# Design review: a minibinder for a DUF5615 domain-containing protein

The target is a DUF5615 domain-containing protein from Actinomycetota.

Target sequence: MRLLLDANLSPKRVGAALEAQGHDVLALAANPRLSALDDPEVLALAADQDRILVTRNCRDFAPLLREWAEAGRSHSGCILIWTLGHQQFDAIIDGVARVLESRPEPSAWGDVTLAL

Starting binder sequence: QKREKLLEIVESFSDYFYVMVKNELRKKGVKNKEEILKIFEKVFKEVVKLLRKKLDKIIPEEEVDEAVKLLYKKMKEQMKAFLKEVLQ

Predicted starting complex, target first:
């Protein structure tokens, strides 16, 4: 799967583990050229590159996703992590892996938002 | 300050509920009230379960129940808007 990890997810702990599982991971925290992007620009980047956005910043991304749904603007999927802290690396990795396994076709993620 | 954070959490879950319902309606091409209400009930249960899972670790059960009541009120308002939009 093609993933975009928001800046609040560890590239070394979460990103590397997901890459080891065969995913194509873009981790914002590992890409200084992308550090200036605000949340709307991050969501747009994920959609433009056909990546599932993975984020713990549900407070800021849930209303953006609602705005896109209201406007009929499409994205390539999103995973909102509501219940896990940033240092719960194994729980995040396992939860993301399970959600991706439940929906293994990239085409099935169009405009889909799932939660952990 | 605690109450403001709780309201922000409830608001973000309300936005998530909207997204979930909108996606389900789009996928099924739903055009009638009965199907809309079934989707509402299904998504409501899922979102409330998630809200409780998030809050049960942080605040007392009575405050979680209050948050669920607030969320239900917001989602009910959204359902009325959905029904008006779809069933004109």
């Amino acid at each position: 799967m093609r993933l975009l990890l928001d800046a609040n997810l560890s590239p070394k702990r979460v990103g590397a583990a997901l890459e080891a599982q065969g995913h194509d991971v873009l981790a914002l925290a590992a890409n200084p050229r992308l550090s200036a992007l605000d949340d709307p620009e991050v969501l747009a980047l994920a959609a433009d590159q056909d990546r599932i956005l993975v984020t713990r910043n549900c407070r800021d991304f849930a209303p953006l996703l609602r705005e896109w749904a209201e406007a009929g603007r499409s994205h390539s999927g999103c995973i909102l992590i509501w219940t896990l802290g940033h240092q719960q690396f194994d729980a995040i990795i396992d939860g993301v892996a399970r959600v991706l396994e439940s929906r293994p076709e990239p085409s099935a993620w169009g405009d889909v938002t799932l939660a952990l | 300050q605690k109450r403001e954070k709780l309201l922000e959490i409830v608001e973000s879950f309300s936005d998530y509920f909207y997204v979930m319902v909108k996606n389900e309606l789009r996928k099924k091409g739903v055009k009638n009230k009965e199907e809309i209400l079934k989707i509402f009930e299904k998504v409501f249960k899922e979102v409330v379960k998630l809200l409780r899972k998030k809050l049960d670790k942080i605040i007392p059960e009575e405050e979680v129940d209050e948050a669920v009541k607030l969320l239900y009120k917001k989602m009910k308002e959204q359902m009325k808007a959905f029904l008006k939009e779809v069933l004109q």

All structures and binding effects described here are computed, and only experiments could confirm them.

## Asn23Tyr, Leu50Gly and Lys53Pro

Together, Asn23Tyr, Leu50Gly and Lys53Pro are predicted to impair binding severely. In the binder's first helix, Tyr23 rests against target Asp111 and Val112, which asparagine only grazes. The second helix, however, gives up the contacts of Leu50 with target Trp82 and Lys53 with target Thr83, and binder Lys54 loses its hydrogen bond to the Trp82 backbone. Glycine and proline both tend to destabilize helices, which may compound the damage.

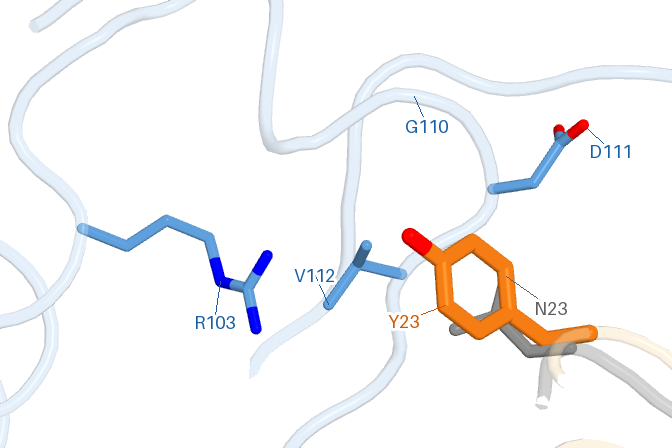
Asn23Tyr beside target Gly110, Asp111 and Val112, with the old side chain gray, the new one orange and target residues blue. In every panel, a dashed line is a polar contact in that particular model; the text counts only contacts that most of the models share.

## Phe13Val, Ser14His and Leu50Phe

The candidate with Phe13Val, Ser14His and Leu50Phe comes out far behind in the prediction, with no reliable placement on the target. In the parent sequence, Phe13 and Leu50 meet target Trp82 from different helices, while Ser14 makes no lasting contact. Shrinking one of the tryptophan's partners and enlarging the other may spoil their fit around its ring.

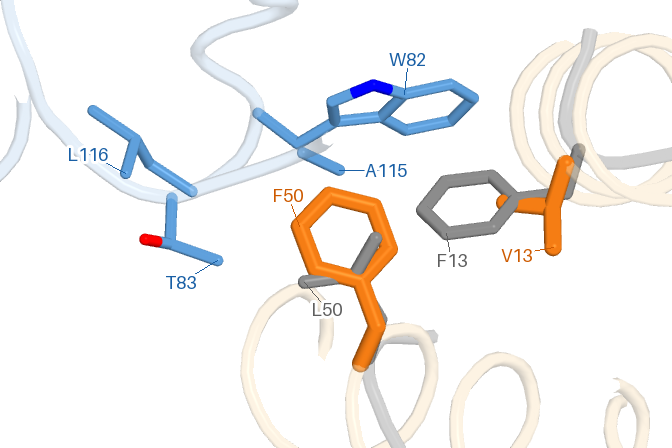
Leu50Phe and Phe13Val near target Trp82, Thr83, Ala115 and Leu116.

## Lys27Glu, Lys53Arg and Lys54Glu

Lys27Glu, Lys53Arg and Lys54Glu are expected to hurt binding badly. Glu27 turns a likely repulsion from target Arg103 into a salt bridge, and Arg53 stays against target Thr83. Glu54 pairs with target Arg59, but the lysine's hydrogen bond to the backbone of target Trp82 disappears. Binder Glu8 also loses Arg59 and binder Ser12 leaves Trp82, so the new charge pairs seem to come at the expense of existing contacts.

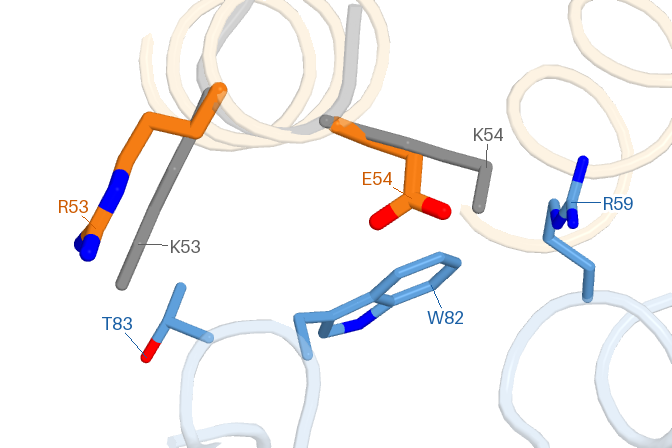
Lys54Glu and Lys53Arg with target Arg59, Trp82 and Thr83, the old binder laid onto the new pose.

## Ser12Ala, Lys22Met and Arg26Lys

Predicted binding is essentially unchanged by Ser12Ala, Lys22Met and Arg26Lys, and the parent sequence stays. Ala12 touches target Trp82 as serine does, suggesting that the hydroxyl is dispensable. Met22 drops a faint contact with target Ala69, while Lys26 forms a salt bridge with target Asp111, with no net benefit.

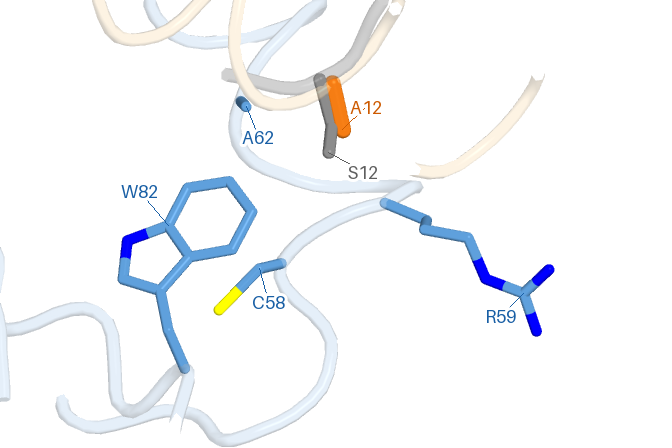
Ser12Ala among target Cys58, Arg59, Ala62 and Trp82.

## Tyr16Arg, Tyr18Lys and Arg26Glu

Combining Tyr16Arg, Tyr18Lys and Arg26Glu is predicted to diminish binding sharply, and the binder's position becomes uncertain. In the parent sequence, Tyr16 lies against target Leu80, Trp82, Thr113 and Ala115 and hydrogen-bonds to the Ala115 backbone. Arginine would put a charge into that largely nonpolar patch. Lys18 could also repel target Arg66, and Glu26 could repel target Asp111.

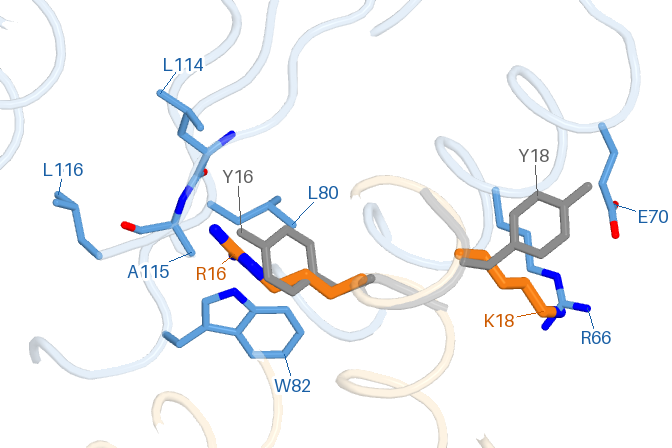
Tyr16Arg and Tyr18Lys laid onto the earlier design's pose, near target Arg66, Glu70, Leu80, Trp82 and Ala115.

## Phe13Val, Tyr18Trp and Arg26Asn

Phe13Val, Tyr18Trp and Arg26Asn are expected to reduce affinity greatly. Val13 still reaches target Trp82, though it offers less surface than an aromatic ring. Trp18 keeps the tyrosine's contact with target Arg66 but loses Glu70, and Asn26 no longer brushes the target loop at Gly110 and Asp111. These modest losses may add up, but their shares cannot be separated.

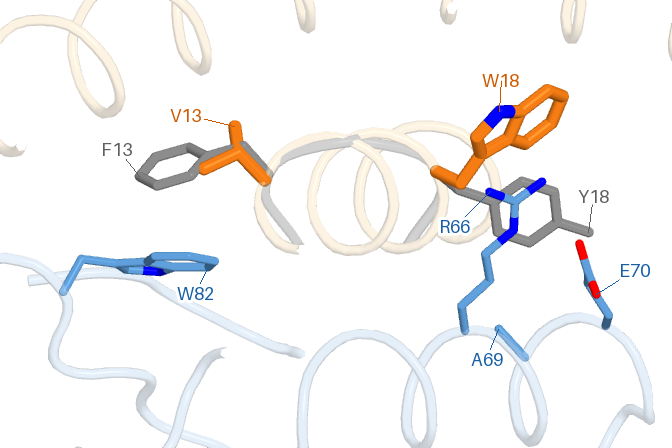
Tyr18Trp and Phe13Val with target Arg66, Ala69, Glu70 and Trp82.

## Glu8Phe, Tyr18Trp and Lys27His

With Glu8Phe, Tyr18Trp and Lys27His, the design falls well behind the parent sequence in the prediction. Phe8 leans against target Arg59 but cannot replace the glutamate's salt bridge. Trp18 retains both Arg66 and Glu70 on the target this time, and His27 removes the like-charge encounter with target Arg103. The missing salt bridge is the most visible cost, though it may not be the whole explanation.

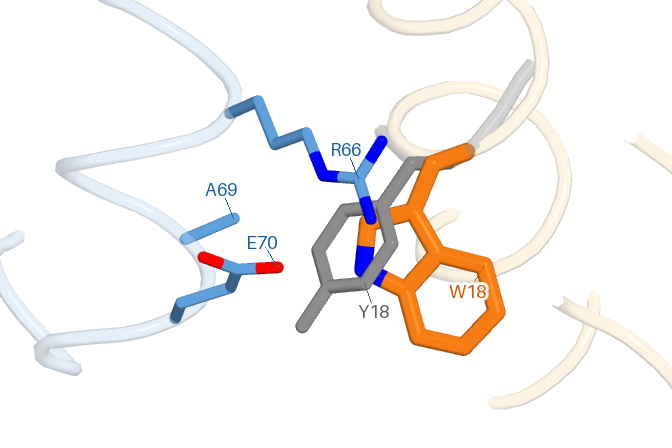
Tyr18Trp beside target Arg66, Ala69 and Glu70.

## Glu8Leu, Asp15Glu and Lys53Arg

Glu8Leu, Asp15Glu and Lys53Arg are predicted to impair binding heavily. Leu8 gives up the salt bridge to target Arg59, and Arg53 only skims target Thr83 and Leu116. Glu15 keeps the aspartate's contacts with target Ala62 and Pro63 and its salt bridge to Arg66, but no longer nestles against that arginine. The longer acid may fit this target helix less snugly.

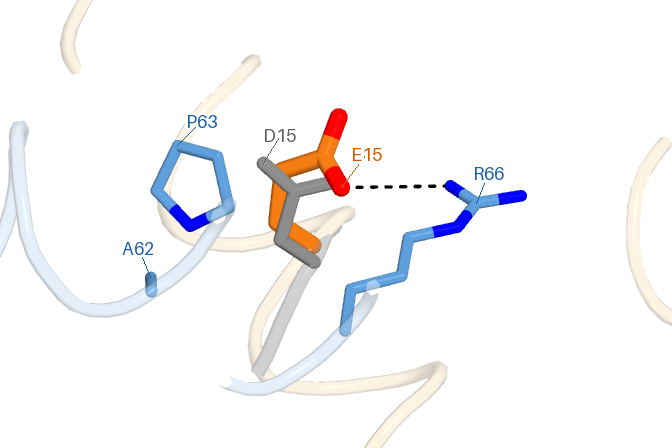
Asp15Glu against target Ala62, Pro63 and Arg66.

## Ser12Glu, Phe13Ile and Tyr18Ile

The set of Ser12Glu, Phe13Ile and Tyr18Ile is expected to hurt binding greatly, and no trustworthy complex emerges. Glutamate brings bulk and charge to a spot beside target Trp82 where serine and alanine both fit. The isoleucines remove the rings that meet Trp82 and target Arg66 and Glu70, and their branched shape is probably a poor substitute.

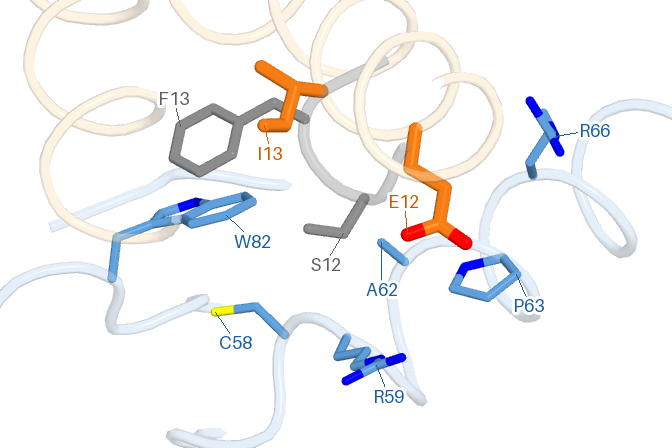
Ser12Glu and Phe13Ile near target Arg59, Ala62, Pro63 and Trp82.

## Arg26Tyr, Lys27Trp and Lys53Tyr

A large drop in affinity is predicted for Arg26Tyr, Lys27Trp and Lys53Tyr. Tyr26 loses the arginine's light touch on target Gly110 and Asp111, Trp27 only grazes target Gly110 and Val112, and Tyr53 remains against target Thr83. The rings find little new surface to cover, but the contacts do not explain so large a loss.

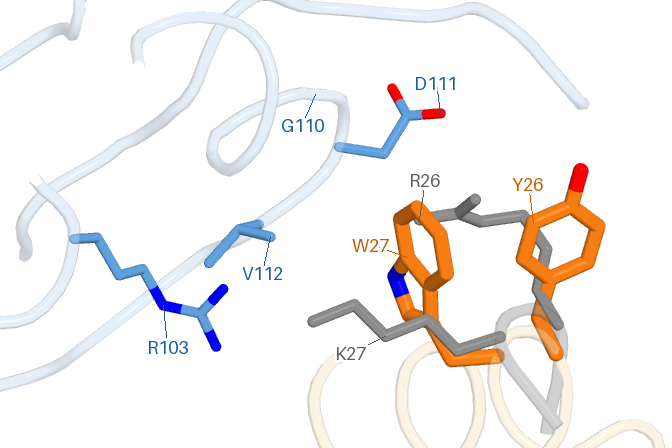
Lys27Trp and Arg26Tyr near target Arg103, Gly110, Asp111 and Val112.

## Glu8Asp, Asp15Glu and Tyr18Met

Glu8Asp, Asp15Glu and Tyr18Met put the candidate far behind in the prediction. The salt bridges to target Arg59 and Arg66 survive, and binder Val19 gains a contact with target Thr113. Yet Glu15 again sits less closely against Arg66, and Met18 misses target Glu70. Shape along this target helix appears to matter even when the charges are preserved.

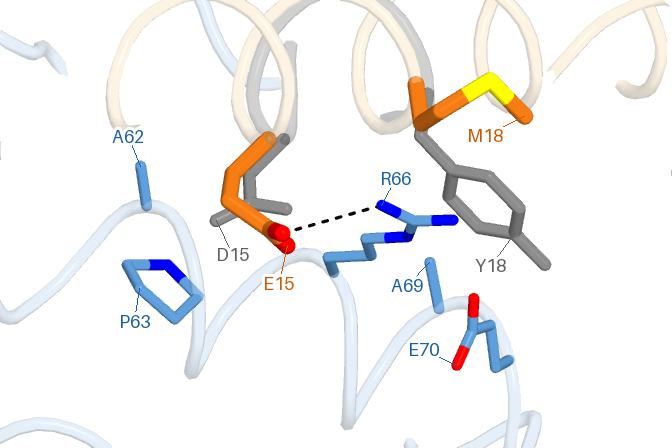
Asp15Glu and Tyr18Met along target Ala62, Pro63, Arg66 and Glu70.

## Phe13Trp, Tyr16His and Tyr18Asp

Phe13Trp, Tyr16His and Tyr18Asp are predicted to diminish binding drastically, leaving the binding mode unresolved. Trp13 may crowd target Trp82, while His16 offers a smaller, more polar ring to the patch around target Leu80. Asp18 strips away the surface that tyrosine lays over target Arg66 and brings a negative charge toward target Glu70.

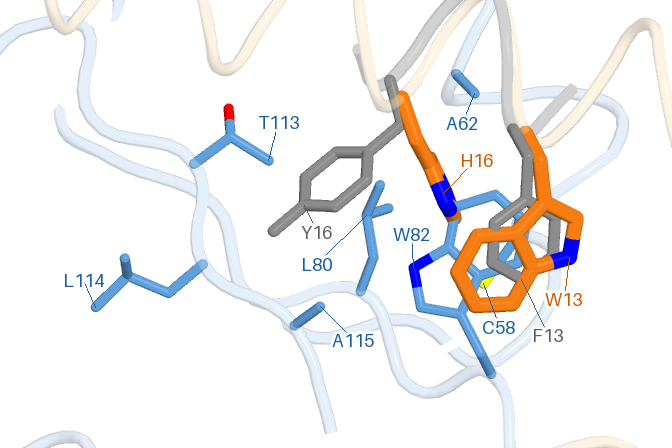
Tyr16His and Phe13Trp laid onto the earlier design's pose, near target Leu80, Trp82, Thr113 and Ala115.

## Asp15Phe, Lys53Leu and Gln78Met

The changes Asp15Phe, Lys53Leu and Gln78Met are expected to reduce affinity steeply, again without a dependable docked structure. Phenylalanine cannot form the aspartate's salt bridge with target Arg66 and may be too bulky beside target Ala62 and Pro63. Polar side chains also give way at position 53, next to target Thr83, and at position 78 in the binder's third helix, which lightly touches Arg66.

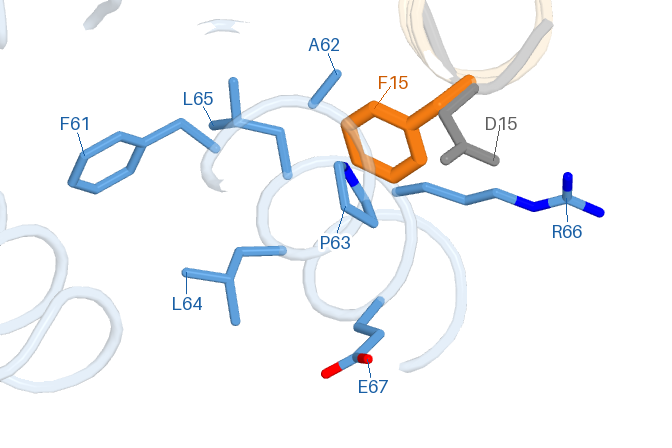
Asp15Phe laid onto the earlier design's pose, beside target Ala62, Pro63 and Arg66.

## Lys5Glu, Ser14Ala and Val19Ala

Lys5Glu, Ser14Ala and Val19Ala are predicted to improve binding, and all are carried into the new parent sequence. Ala19 keeps the valine's contact with target Leu65 but releases Arg66, which Ala14 now brushes. Position 5 stays clear of the target. Further along, binder Asn23 settles against target Ala69 and Asp111, and binder Lys27 hydrogen-bonds to the backbone of target Gly110. Alanine favors helices, and less bulk at 19 may let this helix sit closer, though no single change is isolated.

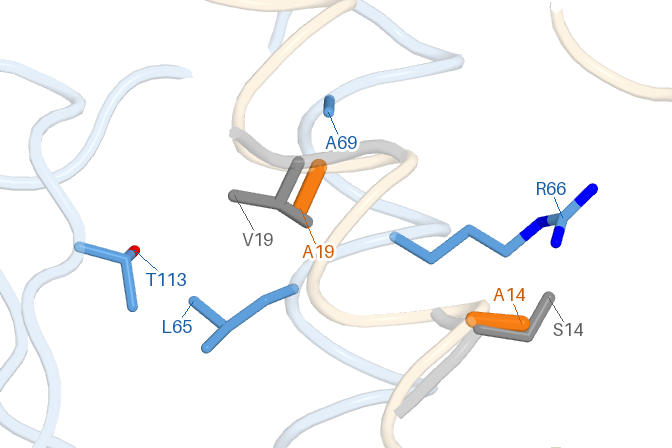
Val19Ala and Ser14Ala with target Leu65, Arg66, Ala69 and Thr113.

## Ala19His, Asn23Thr and Lys54Arg

Against the updated parent sequence, Ala19His, Asn23Thr and Lys54Arg are expected to hurt binding severely, and the binder cannot be placed with confidence. His19 may be too large for the space beside target Leu65. Thr23 could disturb the contacts with target Ala69 and Asp111, and Arg54 may not reproduce the way lysine lies along target Trp82 and bonds to its backbone.

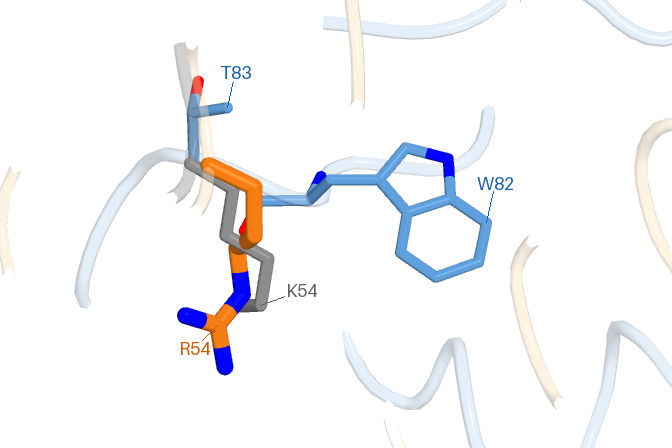
Lys54Arg laid onto the earlier design's pose, next to target Trp82 and Thr83.

## Tyr16Met, Asn23Arg and Ala81Glu

Tyr16Met, Asn23Arg and Ala81Glu come out about level with the parent sequence in the prediction and are not adopted. Met16 covers target Leu80, Trp82 and Ala115, while binder Met20 takes over the contact with target Thr113. Arg23 adds a salt bridge to target Asp111 and a hydrogen bond to the backbone of target Arg73. Binder Lys27, however, loses its bond to target Gly110 and sits near the positive target Arg103, possibly cancelling the gains. Glu81 lies outside the interface.

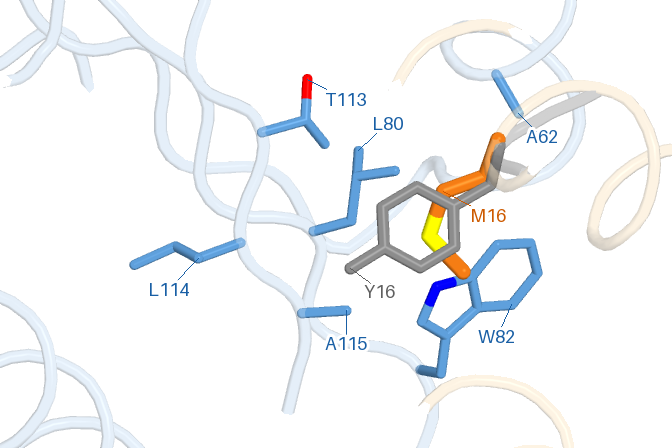
Tyr16Met among target Leu80, Trp82, Thr113 and Ala115.

## Ile9Thr, Tyr16Met and Ala81Glu

Ile9Thr, Tyr16Met and Ala81Glu are predicted to boost binding, and this candidate becomes the parent sequence. Met16 again fills the nonpolar patch and leaves target Thr113 to binder Met20. Thr9, unlike isoleucine, grazes target Arg59, while Glu81 remains out of contact. Binder Ser12 gains Arg59, and binder Tyr18 extends to target Ala69. Because the previous candidate shares Met16 and Glu81, the difference between the two lies in adding Thr9, keeping Asn23, or both.

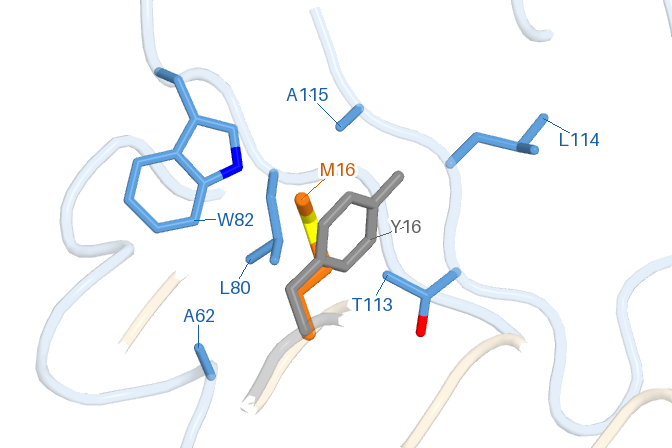
Tyr16Met with target Ala62, Leu80, Trp82, Thr113 and Ala115.

## Val21Ala, Lys57Gln and Gln78Asp

Val21Ala, Lys57Gln and Gln78Asp leave predicted binding about where it is, so the parent sequence is kept. Position 21 stays off the target. Gln57, in a binder loop, loses the lysine's hydrogen bond to the backbone of target Thr83, and Asp78 loses the glutamine's bond to target Arg66. The binder shifts, with its Ser12 leaving target Arg59 and Trp82. A new salt bridge from binder Glu5 to Arg59 and a contact from binder Leu6 to Trp82 may compensate.

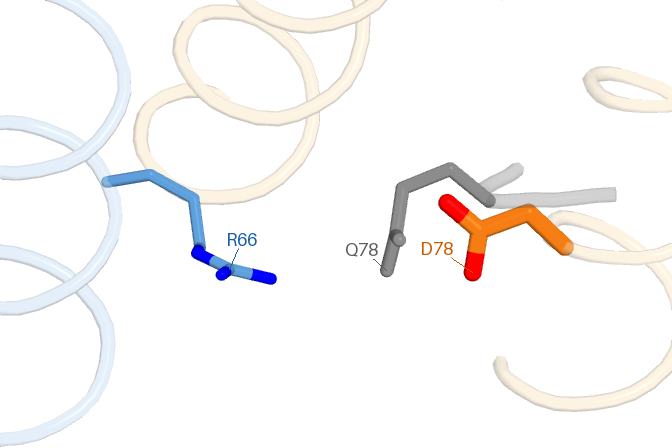
Gln78Asp near target Arg66.

## The resulting design and the target's preferences

The best design in the predictions carries Lys5Glu, Ile9Thr, Ser14Ala, Tyr16Met, Val19Ala and Ala81Glu. It comes out ahead of the starting binder, and its interface is modelled with confidence.

Final binder sequence: QKREELLETVESFADMFYAMVKNELRKKGVKNKEEILKIFEKVFKEVVKLLRKKLDKIIPEEEVDEAVKLLYKKMKEQMKEFLKEVLQ

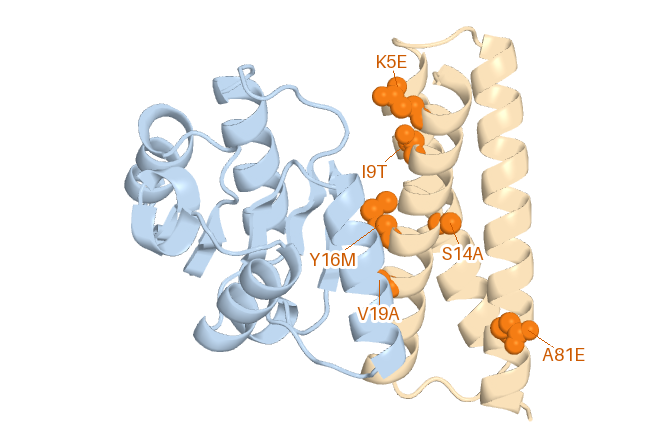
The final complex, with the target pale blue, the binder pale orange and side chains that differ from the start as orange spheres.

Since every candidate combines changes, preferences at single positions are inferences. The predictions favor a mostly nonpolar cluster around target Trp82, Leu80 and Ala115. The binder supplies a small residue at 12, phenylalanine at 13, methionine or tyrosine at 16 and leucine at 50, with Met20 covering target Thr113 and Leu114. Lys54 bonds to the Trp82 backbone and Lys53 rests against target Thr83.

Along the target helix from Ala62 to Glu70, the predictions favor binder Asp15 paired with Arg66, Tyr18 lying across Arg66, Ala69 and Glu70, and a small residue at 19 facing Leu65. The target loop at Gly110 and Asp111 suits polar partners such as binder Asn23, Arg26 and Lys27. The hydrogen bonds from binder Lys57 and Gln78 appear replaceable.

The predictions argue against charged or more polar residues at binder position 16, extra bulk at 12, 15 or 19, and glycine or proline in the second helix. Every candidate that replaces Phe13 or Tyr18 falls far behind. Added salt bridges do not by themselves signal better predicted binding, so the fit around target Trp82 and Arg66 is the first thing to preserve.